A binding site made mostly of loops poses a mixed chemical problem. On this copper-binding protein, an antibody faced prolines, aromatic rings and aliphatic side chains interspersed with acidic groups and exposed backbone. Burying nonpolar surface is generally favorable, but polar groups need new partners when they give up water.

The target sequence was: MLRSAGLGLAGAVAGCSGSSNGDGSGGETSGDGWAGGTNVAMTDSLKFEPETLTVNVGDTVTWKTVDSVAHSVTAYEEKLPDGAAYFASGGFDSESAARGAYPEGSVGADETYSHTFETAGEFPYFCIPHESGMRGTIVVE

The starting antibody Fv was: VH: QVQLQESGPGLVKPSQTLSLTCSFSGFSIATDPRSKGWIRQPSGKGLEWLAYISYRGKANYNPSLKSRLTISKDTSKNQVSLKITSVTAADTAVYFCARLDIIYFDYWGQGTLVTVSS VL: DIQMTQSTSSLSASVGDRVTITCRASQRIKNELAWYQQKPGKAVKLLIYYADDLESGVPSRFSGSGSGTDYTLTISSLQQEDFATYFCQQSLTRPFTFGQGTKLEIK

Predicted complex (target, then binder):
């Protein structure tokens, strides 16, 4: 089944990627075929693709390292909507814990990380080793 | 002041298990979230990364040596250990422990020479 | 695995000289490169990380530069204590890999 991060807050979490490896048919992609729907590609260009992704409350976003460079998904804790669950690849409960423990939580080639968004708002996040140029936002409606 | 100190057997016979210990001072590995690792330098050769162990105890190994390596930590002793099984003369090296700050090693020990010889 | 090559194994210079040491990666490494100093009997010292960021406590005569596959460590005015071996290390992918080292000898 699903490879969700260990988030106890969503209650219904056992999330996983979409119905397939995410690049079957349908909408626009902004990465190496993974991006689309509720999927974000993490690339050797050190980018989240798409950089901004809009989803609905209750949607699960799946990040995948689509090339060879490992990345992380780490929320900016002080910028999250009030009451929102924190998220970081590796299952950390705070930004400081995620940063300090890196490379724990790295998402290696062909691996994924998922988070289910139960709170509306804007969720800025970054990759720890690549923070200066690798940032993204999930907009939850 | 942060210091790392390796301790090892000096001499190990072929086919035996090499055991190394890194002792930390100036901080506690029970509270420091950075990974701790091992690098070696065979005589006349460059540095080779062996392993690191995360704060939560997850081990990461160089794939070329993974089947022979075990890294562990003992927070009560403020130590990290490395074992290498089935050693040969190719395992003769100076062994360093180091602290991994995100993706770079910010503090190293002075190294300990281990010779594998019958 | 990403190979790191330091084409010069040994380099002689005098105190006060400007010294450059080069490192080449087998593929682009996106500035994920560190420089280390190794002296006999001493702990290895991190000098430069992220290709050009100076580690705290390292003298400002040390600097890093480069991009893509080609990186350089520069010592602007060599001092007696700079006699050492210098290694580059890539951290873009595991396994982490090091150059073979460049031994800097003082004439």
């Amino acid at each position: 089944m699903l490879r969700s991060a260990g988030l106890g807050l969503a209650g219904a979490v056992a999330g996983c990627s979409g119905s397939s490896n995410g690049d079957g048919s349908g909408g626009e992609t902004s990465g190496d075929g993974w991006a689309g729907g509720t999927n974000v590609a993490m690339t050797d260009s050190l980018k989240f693709e798409p950089e901004t992704l809009t989803v609905n409350v209750g949607d699960t976003v799946t990040w995948k390292t689509v090339d060879s460079v490992a990345h992380s998904v780490t929320a900016y804790e002080e910028k999250l909507p009030d009451g929102a669950a924190y998220f970081a690849s590796g299952g950390f409960d705070s930004e400081s814990a995620a940063r300090g423990a890196y490379p724990e939580g790295s998402v290696g080639a062909d691996e994924t990380y998922s988070h289910t968004f139960e709170t509306a708002g804007e969720f800025p996040y970054f990759c720890i080793p690549h923070e200066s140029g690798m940032r993204g936002t999930i907009v939850v409606e | 002041q942060v210091q790392l100190q390796e301790s090892g057997p000096g001499l190990v016979k072929p086919s035996q298990t090499l055991s190394l210990t890194c002792s930390f001072s100036g901080f506690s590995i029970a509270t420091d979230p950075r990974s701790k690792g091992w690098i070696r330098q065979p005589s006349g050769k460059g540095l080779e990364w062996l392993a690191y162990i995360s704060y939560r105890g997850k081990a990461n190994y160089n794939p070329s040596l993974k089947s022979r390596l075990t890294i562990s930590k003992d927070t009560s002793k403020n130590q990290v250990s490395l074992k290498i099984t089935s050693v040969t003369a190719a395992d003769t090296a100076v062994y360093f422990c180091a602290r991994l700050d995100i993706i770079y090693f910010d503090y190293w020990g002075q190294g300990t020479l281990v010779t594998v010889s019958s | 695995d990403i190979q790191m090559t330091q084409s010069t194994s040994s380099l002689s210079a005098s105190v006060g000289d400007r010294v450059t040491i080069t490192c080449r990666a087998s593929q682009r490494i996106k500035n994920e490169l560190a420089w280390y100093q190794q002296k006999p009997g001493k702990a290895v010292k991190l000098l430069i990380y992220y290709a050009d960021d100076l580690e705290s406590g390292v003298p400002s005569r040390f600097s890093g530069s480069g991009s893509g596959t080609d990186y350089t460590l520069t010592i602007s005015s060599l001092q007696q204590e700079d006699f050492a071996t210098y290694f580059c290390q890539q951290s873009l992918t595991r396994p982490f890999t090091f150059g073979q080292g460049t031994k800097l000898e003082i004439k």

HC and LC mark residues of the antibody's heavy and light chains, numbered sequentially along each chain rather than by an antibody convention. Each round made one change to the best design so far. All structures and binding effects were computed, so experiments might tell a different story.

## Round 1: LC Y50V

LC Y50, in CDR-L2, formed a hydrogen bond with the backbone of target P129. Replacing it with valine was predicted to weaken binding greatly, and the tyrosine stayed. The variant could not be placed reliably on the target. Valine is short and has no hydroxyl, so it probably left that backbone without a partner.

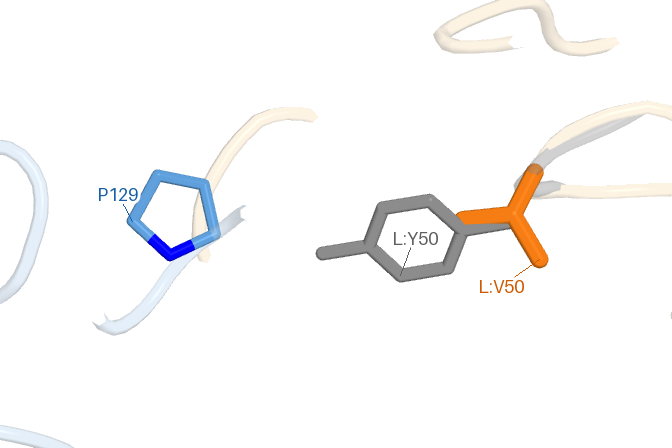
LC Y50V is overlaid on the earlier design's pose near target P129, with the old side chain gray, the new one orange and the target blue. Dashes in these pictures mark polar contacts in a single prediction; the text goes by what most predictions agree on, which may be fewer bonds.

## Round 2: HC I103Y

In CDR-H3, HC I103 rested against target Y102 and P129. With tyrosine there, the design was expected to be a much weaker binder and was dropped. No dependable bound structure emerged, though the long, rigid ring may have been too large for the space.

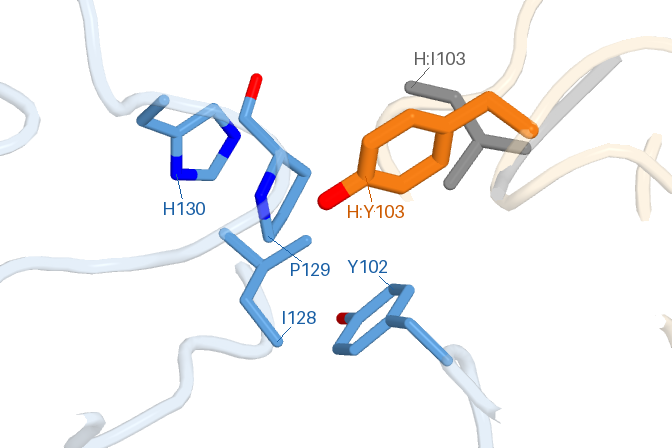
HC I103Y is laid onto the earlier pose beside target Y102, I128, P129 and H130.

## Round 3: HC S54N

HC S54, in CDR-H2, sat against target E104 and hydrogen-bonded to it. The predicted effect of asparagine was strongly negative, so serine remained. The variant's binding geometry was uncertain. Asparagine can also donate hydrogen bonds, but its longer side chain may not have fitted where a small hydroxyl already reached the glutamate.

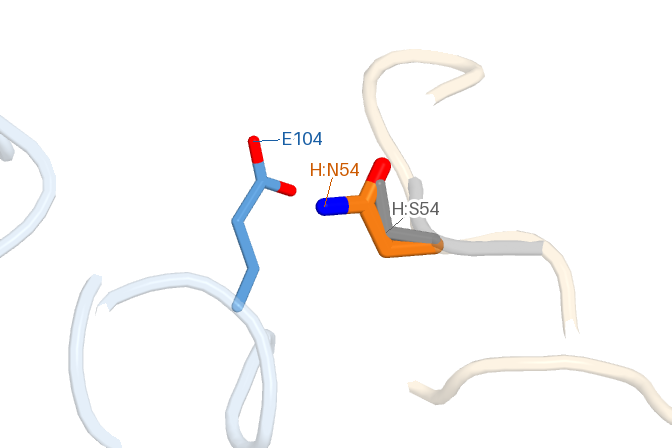
HC S54N is superimposed on the earlier pose next to target E104.

## Round 4: LC F96W

LC F96, in CDR-L3, had no consistent contact with the target. Changing it to tryptophan was predicted to strengthen binding, and this variant became the best design so far. The new ring only grazed target P103, which hardly explained the gain. The larger indole might have filled spare room or steadied neighboring loops.

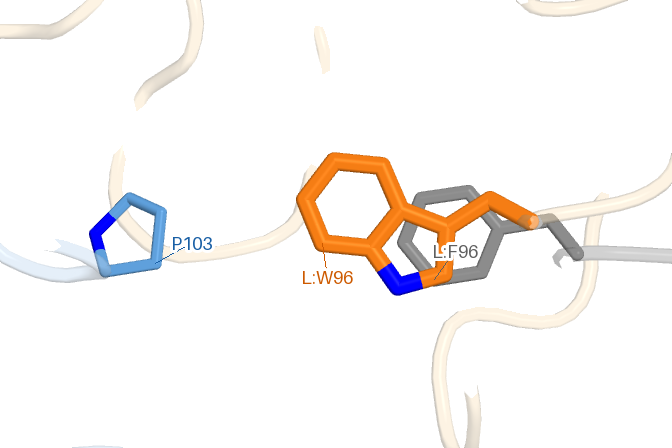
LC F96W is shown with target P103.

## Round 5: LC K30Y

Tyrosine replaced LC K30, a CDR-L1 residue lying against target L46. The predicted effect was negative, and lysine was retained. Tyrosine still met target L46, but the hydrogen bond from LC Y50 to the target P129 backbone disappeared. The stiffer side chain may have nudged the light chain enough to cost an interaction elsewhere.

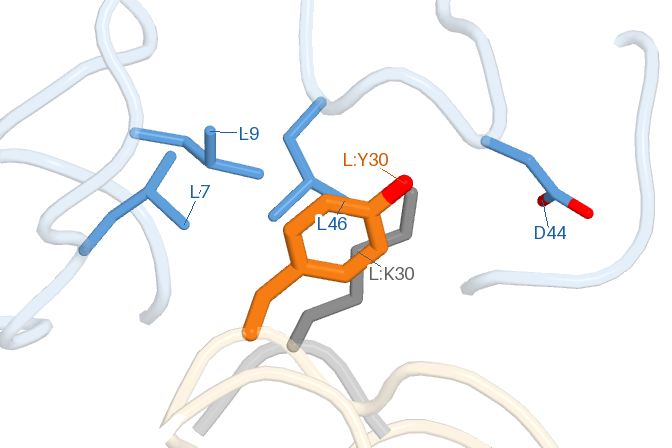
LC K30Y appears with target L7, L9, D44 and L46.

## Round 6: HC Y55L

HC Y55, in CDR-H2, only brushed target E104. Exchanging it for leucine left predicted binding about the same, and the change was not kept. Leucine made a similarly glancing contact, suggesting that the aromatic ring contributed little. The backbone of HC R56 lost its hydrogen bond to target E104 without an evident penalty.

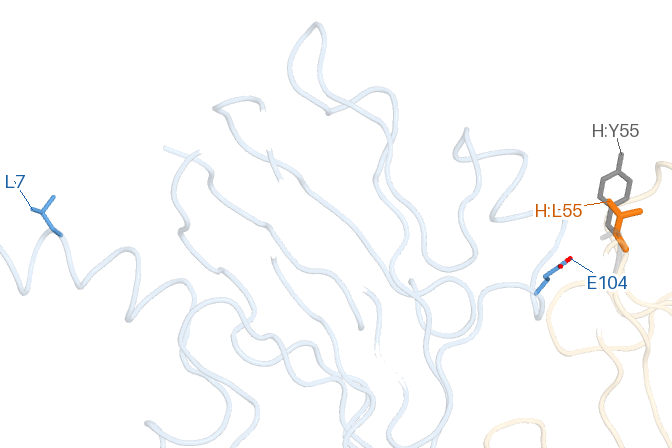
HC Y55L is drawn with target L7 and E104.

## Round 7: HC I102L

HC I102, in CDR-H3, nestled among target Y102, I128 and P129. Its isomer leucine was expected to give a comparable binder, so isoleucine stayed. Leucine touched only target Y102, and HC I103 lost contact with target P129. Similar size and nonpolar character apparently mattered more than those exact contacts.

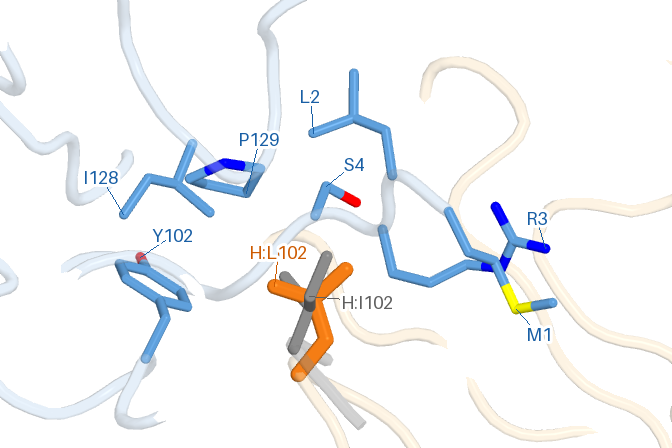
HC I102L is shown with target residues including Y102, I128 and P129.

## Round 8: HC R56P

Proline replaced HC R56 in CDR-H2. In the best design so far, this arginine hydrogen-bonded to the target G90 backbone and lay against target F92 and E104. It also held that glutamate through a salt bridge and a hydrogen bond from its own backbone.

The change was predicted to weaken binding sharply and was discarded. No trustworthy pose was obtained. Proline lacks arginine's charge, reach and backbone NH, and it restricts loop shape, so several losses could have combined.

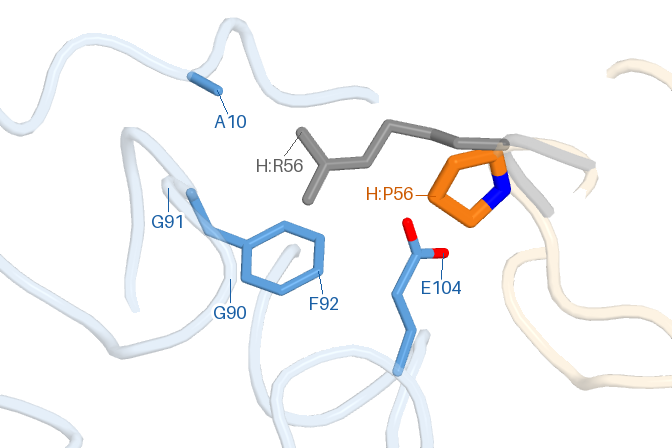
HC R56P is overlaid on the earlier pose with target A10, G90, G91, F92 and E104.

## Round 9: HC R56N

HC R56, which spanned target G90, F92 and E104, was next changed to asparagine. The predicted effect was strongly negative, and arginine stayed. Asparagine still touched and hydrogen-bonded to target E104, but the salt bridge and the contacts with target G90 and F92 were gone. Added packing of LC E32 against target H130 and LC Y50 against target P129 apparently could not offset the lost charge and reach.

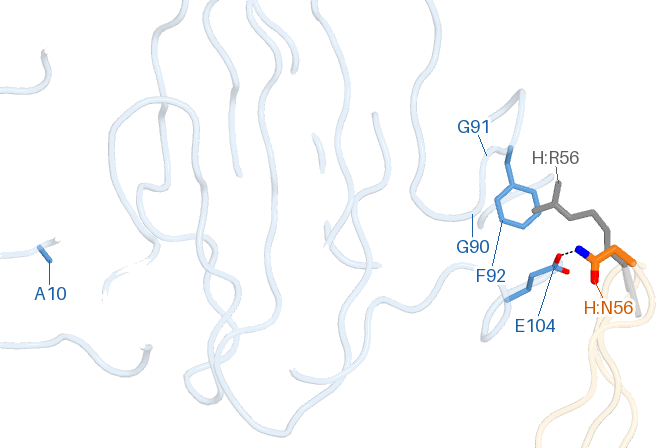
HC R56N is pictured with target A10, G90, G91, F92 and E104.

## Round 10: HC I102R

Arginine took the place of HC I102 against target Y102, I128 and P129. This variant was expected to be a far weaker binder and was set aside. The antibody shifted on the target, and arginine retained contact only with target I128. A long, charged side chain was probably costly to accommodate on this largely nonpolar patch.

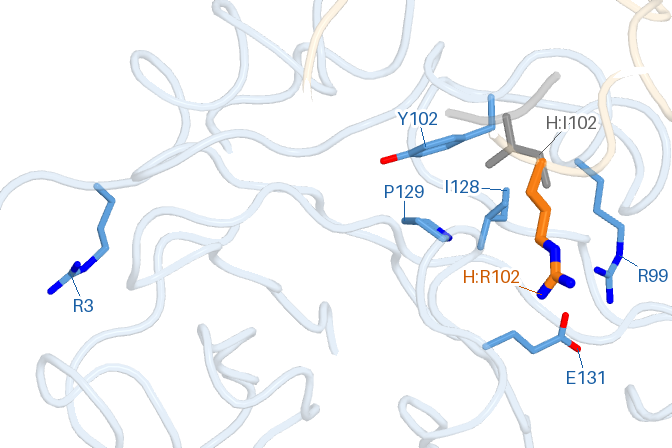
HC I102R appears with target R3, R99, Y102, I128, P129 and E131.

## Round 11: LC T93I

LC T93, in CDR-L3, leaned on target V69 in the best design so far. The predicted effect of isoleucine was positive, and the change was carried forward alongside LC F96W. Isoleucine touched the same valine. Both threonine and isoleucine branch near the backbone, but isoleucine is larger and has no hydroxyl, so it likely offered a better hydrophobic match.

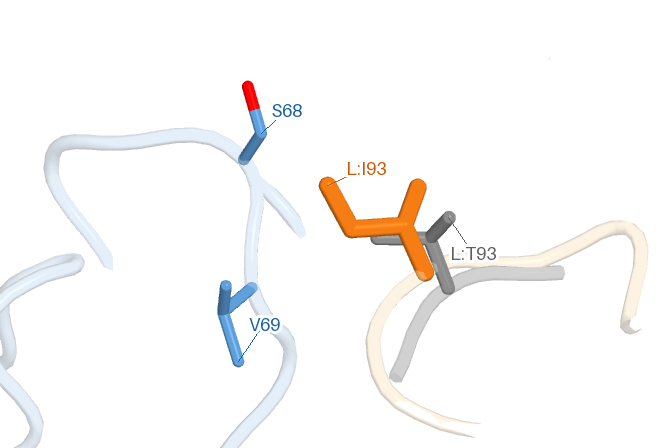
LC T93I is shown beside target S68 and V69.

## Round 12: HC P33R

HC P33, in CDR-H1, lay against G100 and A101 in a target helix. Arginine there was predicted to leave binding essentially unchanged and was not adopted. It preserved those contacts and also reached target A97. Any benefit from the extra contact may have been balanced by the loss of proline's rigidity.

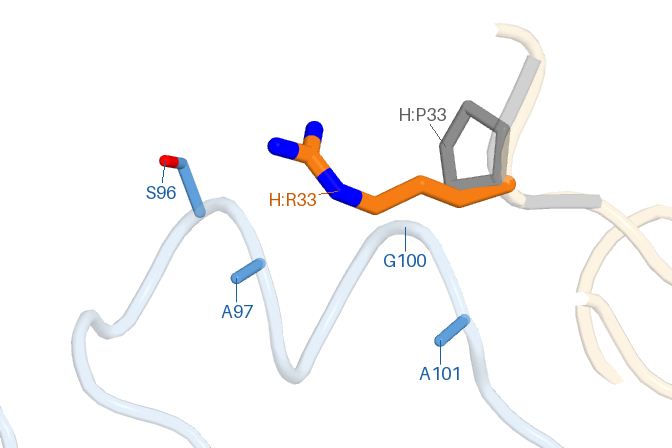
HC P33R is drawn with target S96, A97, G100 and A101.

## Round 13: HC L100V

HC L100, a CDR-H3 residue touching target P103, was shortened to valine. The predicted effect was neutral, so leucine remained. Valine still reached target P103, while LC I93 picked up a contact with target S68. Either aliphatic side chain seemed sufficient to meet the proline ring.

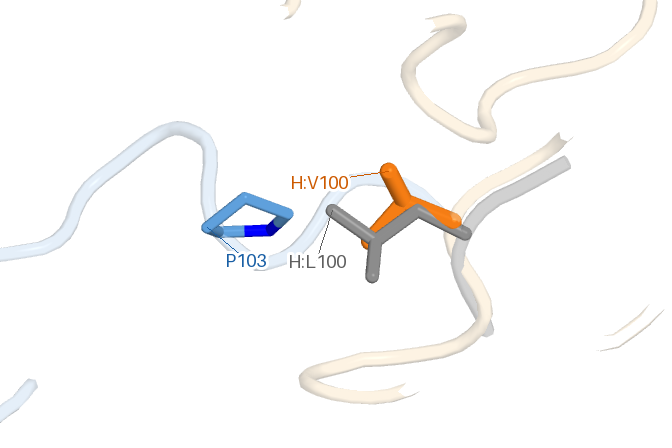
HC L100V is pictured next to target P103.

## Round 14: LC I93L

The recently introduced LC I93, in contact with target V69, was changed to leucine. The variant was expected to bind about equally well, and isoleucine was kept. Leucine met target S68 as well as V69. Together with round 11, this suggested that nonpolar bulk mattered here more than where the side chain branched.

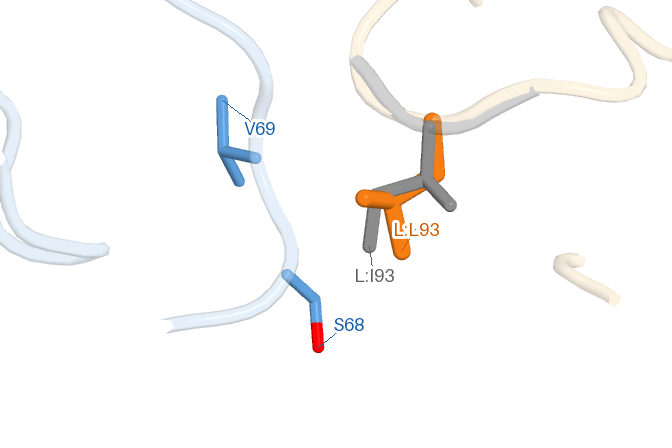
LC I93L appears alongside target S68 and V69.

## Round 15: HC R56E

Glutamate reversed the charge of HC R56, which had paired with target E104 and also reached target G90 and F92. This was predicted to weaken binding severely, and the change was rejected. The new residue merely rested against target E104, without the hydrogen bonds or salt bridge. Repulsion between the carboxylates probably contributed, although the proline and asparagine variants suggested that losing arginine was already costly.

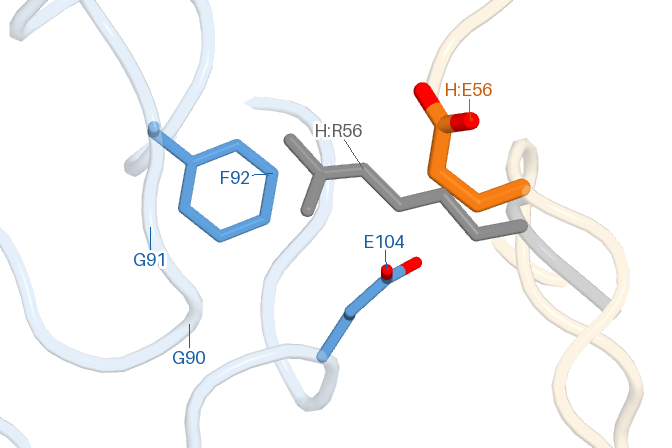
HC R56E is shown with target G90, G91, F92 and E104.

## Round 16: HC I102W

HC I102, seated on target Y102, I128 and P129, was enlarged to tryptophan. The result was expected to be a weaker binder and was not carried forward. Tryptophan touched the same residues, but the pose moved, and target P129 lost its contact with HC I103 and its backbone hydrogen bond with LC Y50. The ring likely suited the patch chemically while crowding out its neighbors.

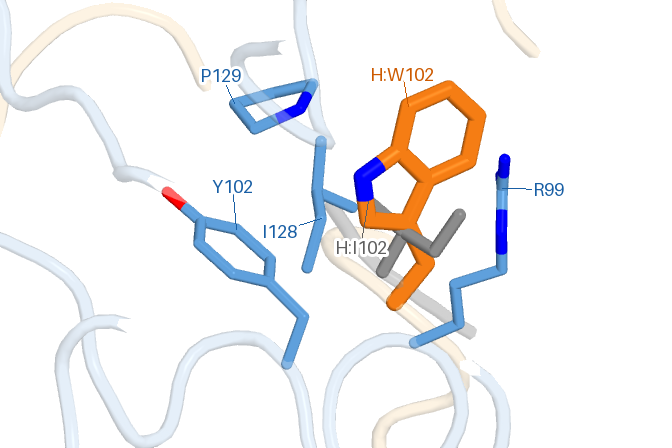
HC I102W is drawn with target R99, Y102, I128 and P129.

## Round 17: HC I103L

Leucine replaced HC I103, which adjoined target Y102 and P129. Predicted binding hardly moved, and isoleucine stayed. Leucine kept the contact with target P129 but not with Y102. Set against the tyrosine of round 2, this pointed to a preference for a medium-sized aliphatic residue.

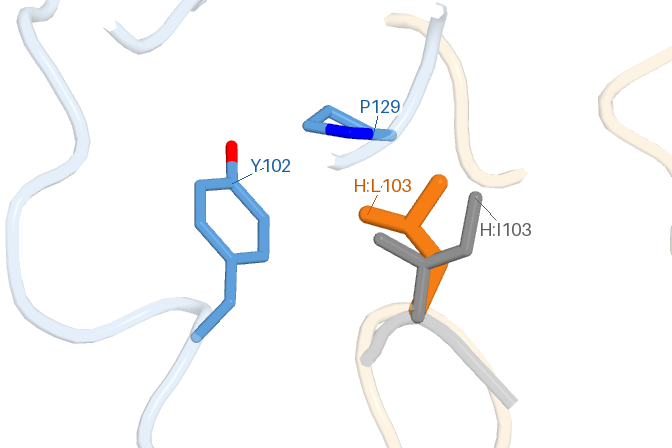
HC I103L is pictured with target Y102 and P129.

## The resulting design

The best design overall combined LC F96W and LC T93I. It was expected to be a much stronger binder than the starting antibody, although confidence in its modelled interface was only moderate.

Its sequence was: VH: QVQLQESGPGLVKPSQTLSLTCSFSGFSIATDPRSKGWIRQPSGKGLEWLAYISYRGKANYNPSLKSRLTISKDTSKNQVSLKITSVTAADTAVYFCARLDIIYFDYWGQGTLVTVSS VL: DIQMTQSTSSLSASVGDRVTITCRASQRIKNELAWYQQKPGKAVKLLIYYADDLESGVPSRFSGSGSGTDYTLTISSLQQEDFATYFCQQSLIRPWTFGQGTKLEIK

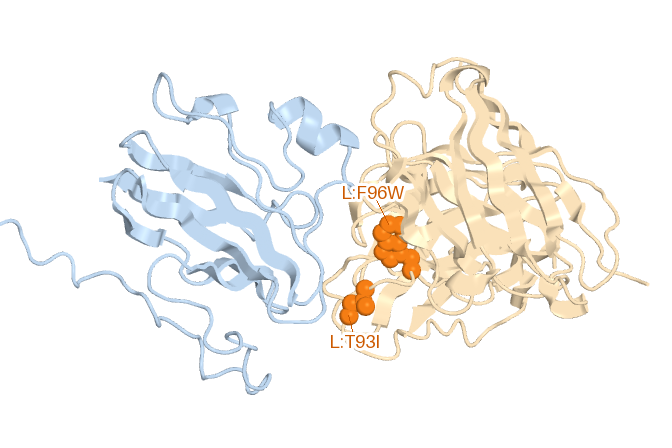
The whole final complex is shown with the target pale blue, the binder pale orange and the changed side chains, LC W96 and LC I93, as orange spheres.

## What this target wanted from a binder

On the polar side of the site, the predictions favored a long, positive side chain at HC 56, where arginine paired with target E104 and extended to target G90 and F92. They also favored a small hydroxyl at HC 54 for the same glutamate, and tyrosine at LC 50 to reach the target P129 backbone. LC E32 hydrogen-bonded to target H130, but was never varied.

On the nonpolar side, they favored isoleucine or leucine at HC 102 and HC 103, facing the patch of target Y102, I128 and P129, and at LC 93, facing target V69. Near target P103, leucine or valine served at HC 100, and tryptophan was preferred to phenylalanine at LC 96 despite little direct contact. HC Y52 and LC L92 also met target P103 and V69, respectively, but went untested. HC 33 and HC 55 each tolerated the one alternative tried.

The predictions argued against proline, asparagine or glutamate at HC 56, a longer amide at HC 54, a short nonpolar residue at LC 50 and tyrosine at LC 30. In CDR-H3 they disfavored arginine at HC 102 and large aromatic rings at HC 102 or HC 103. Overall, they favored preserving the polar anchors and adding modest hydrophobic bulk in CDR-L3.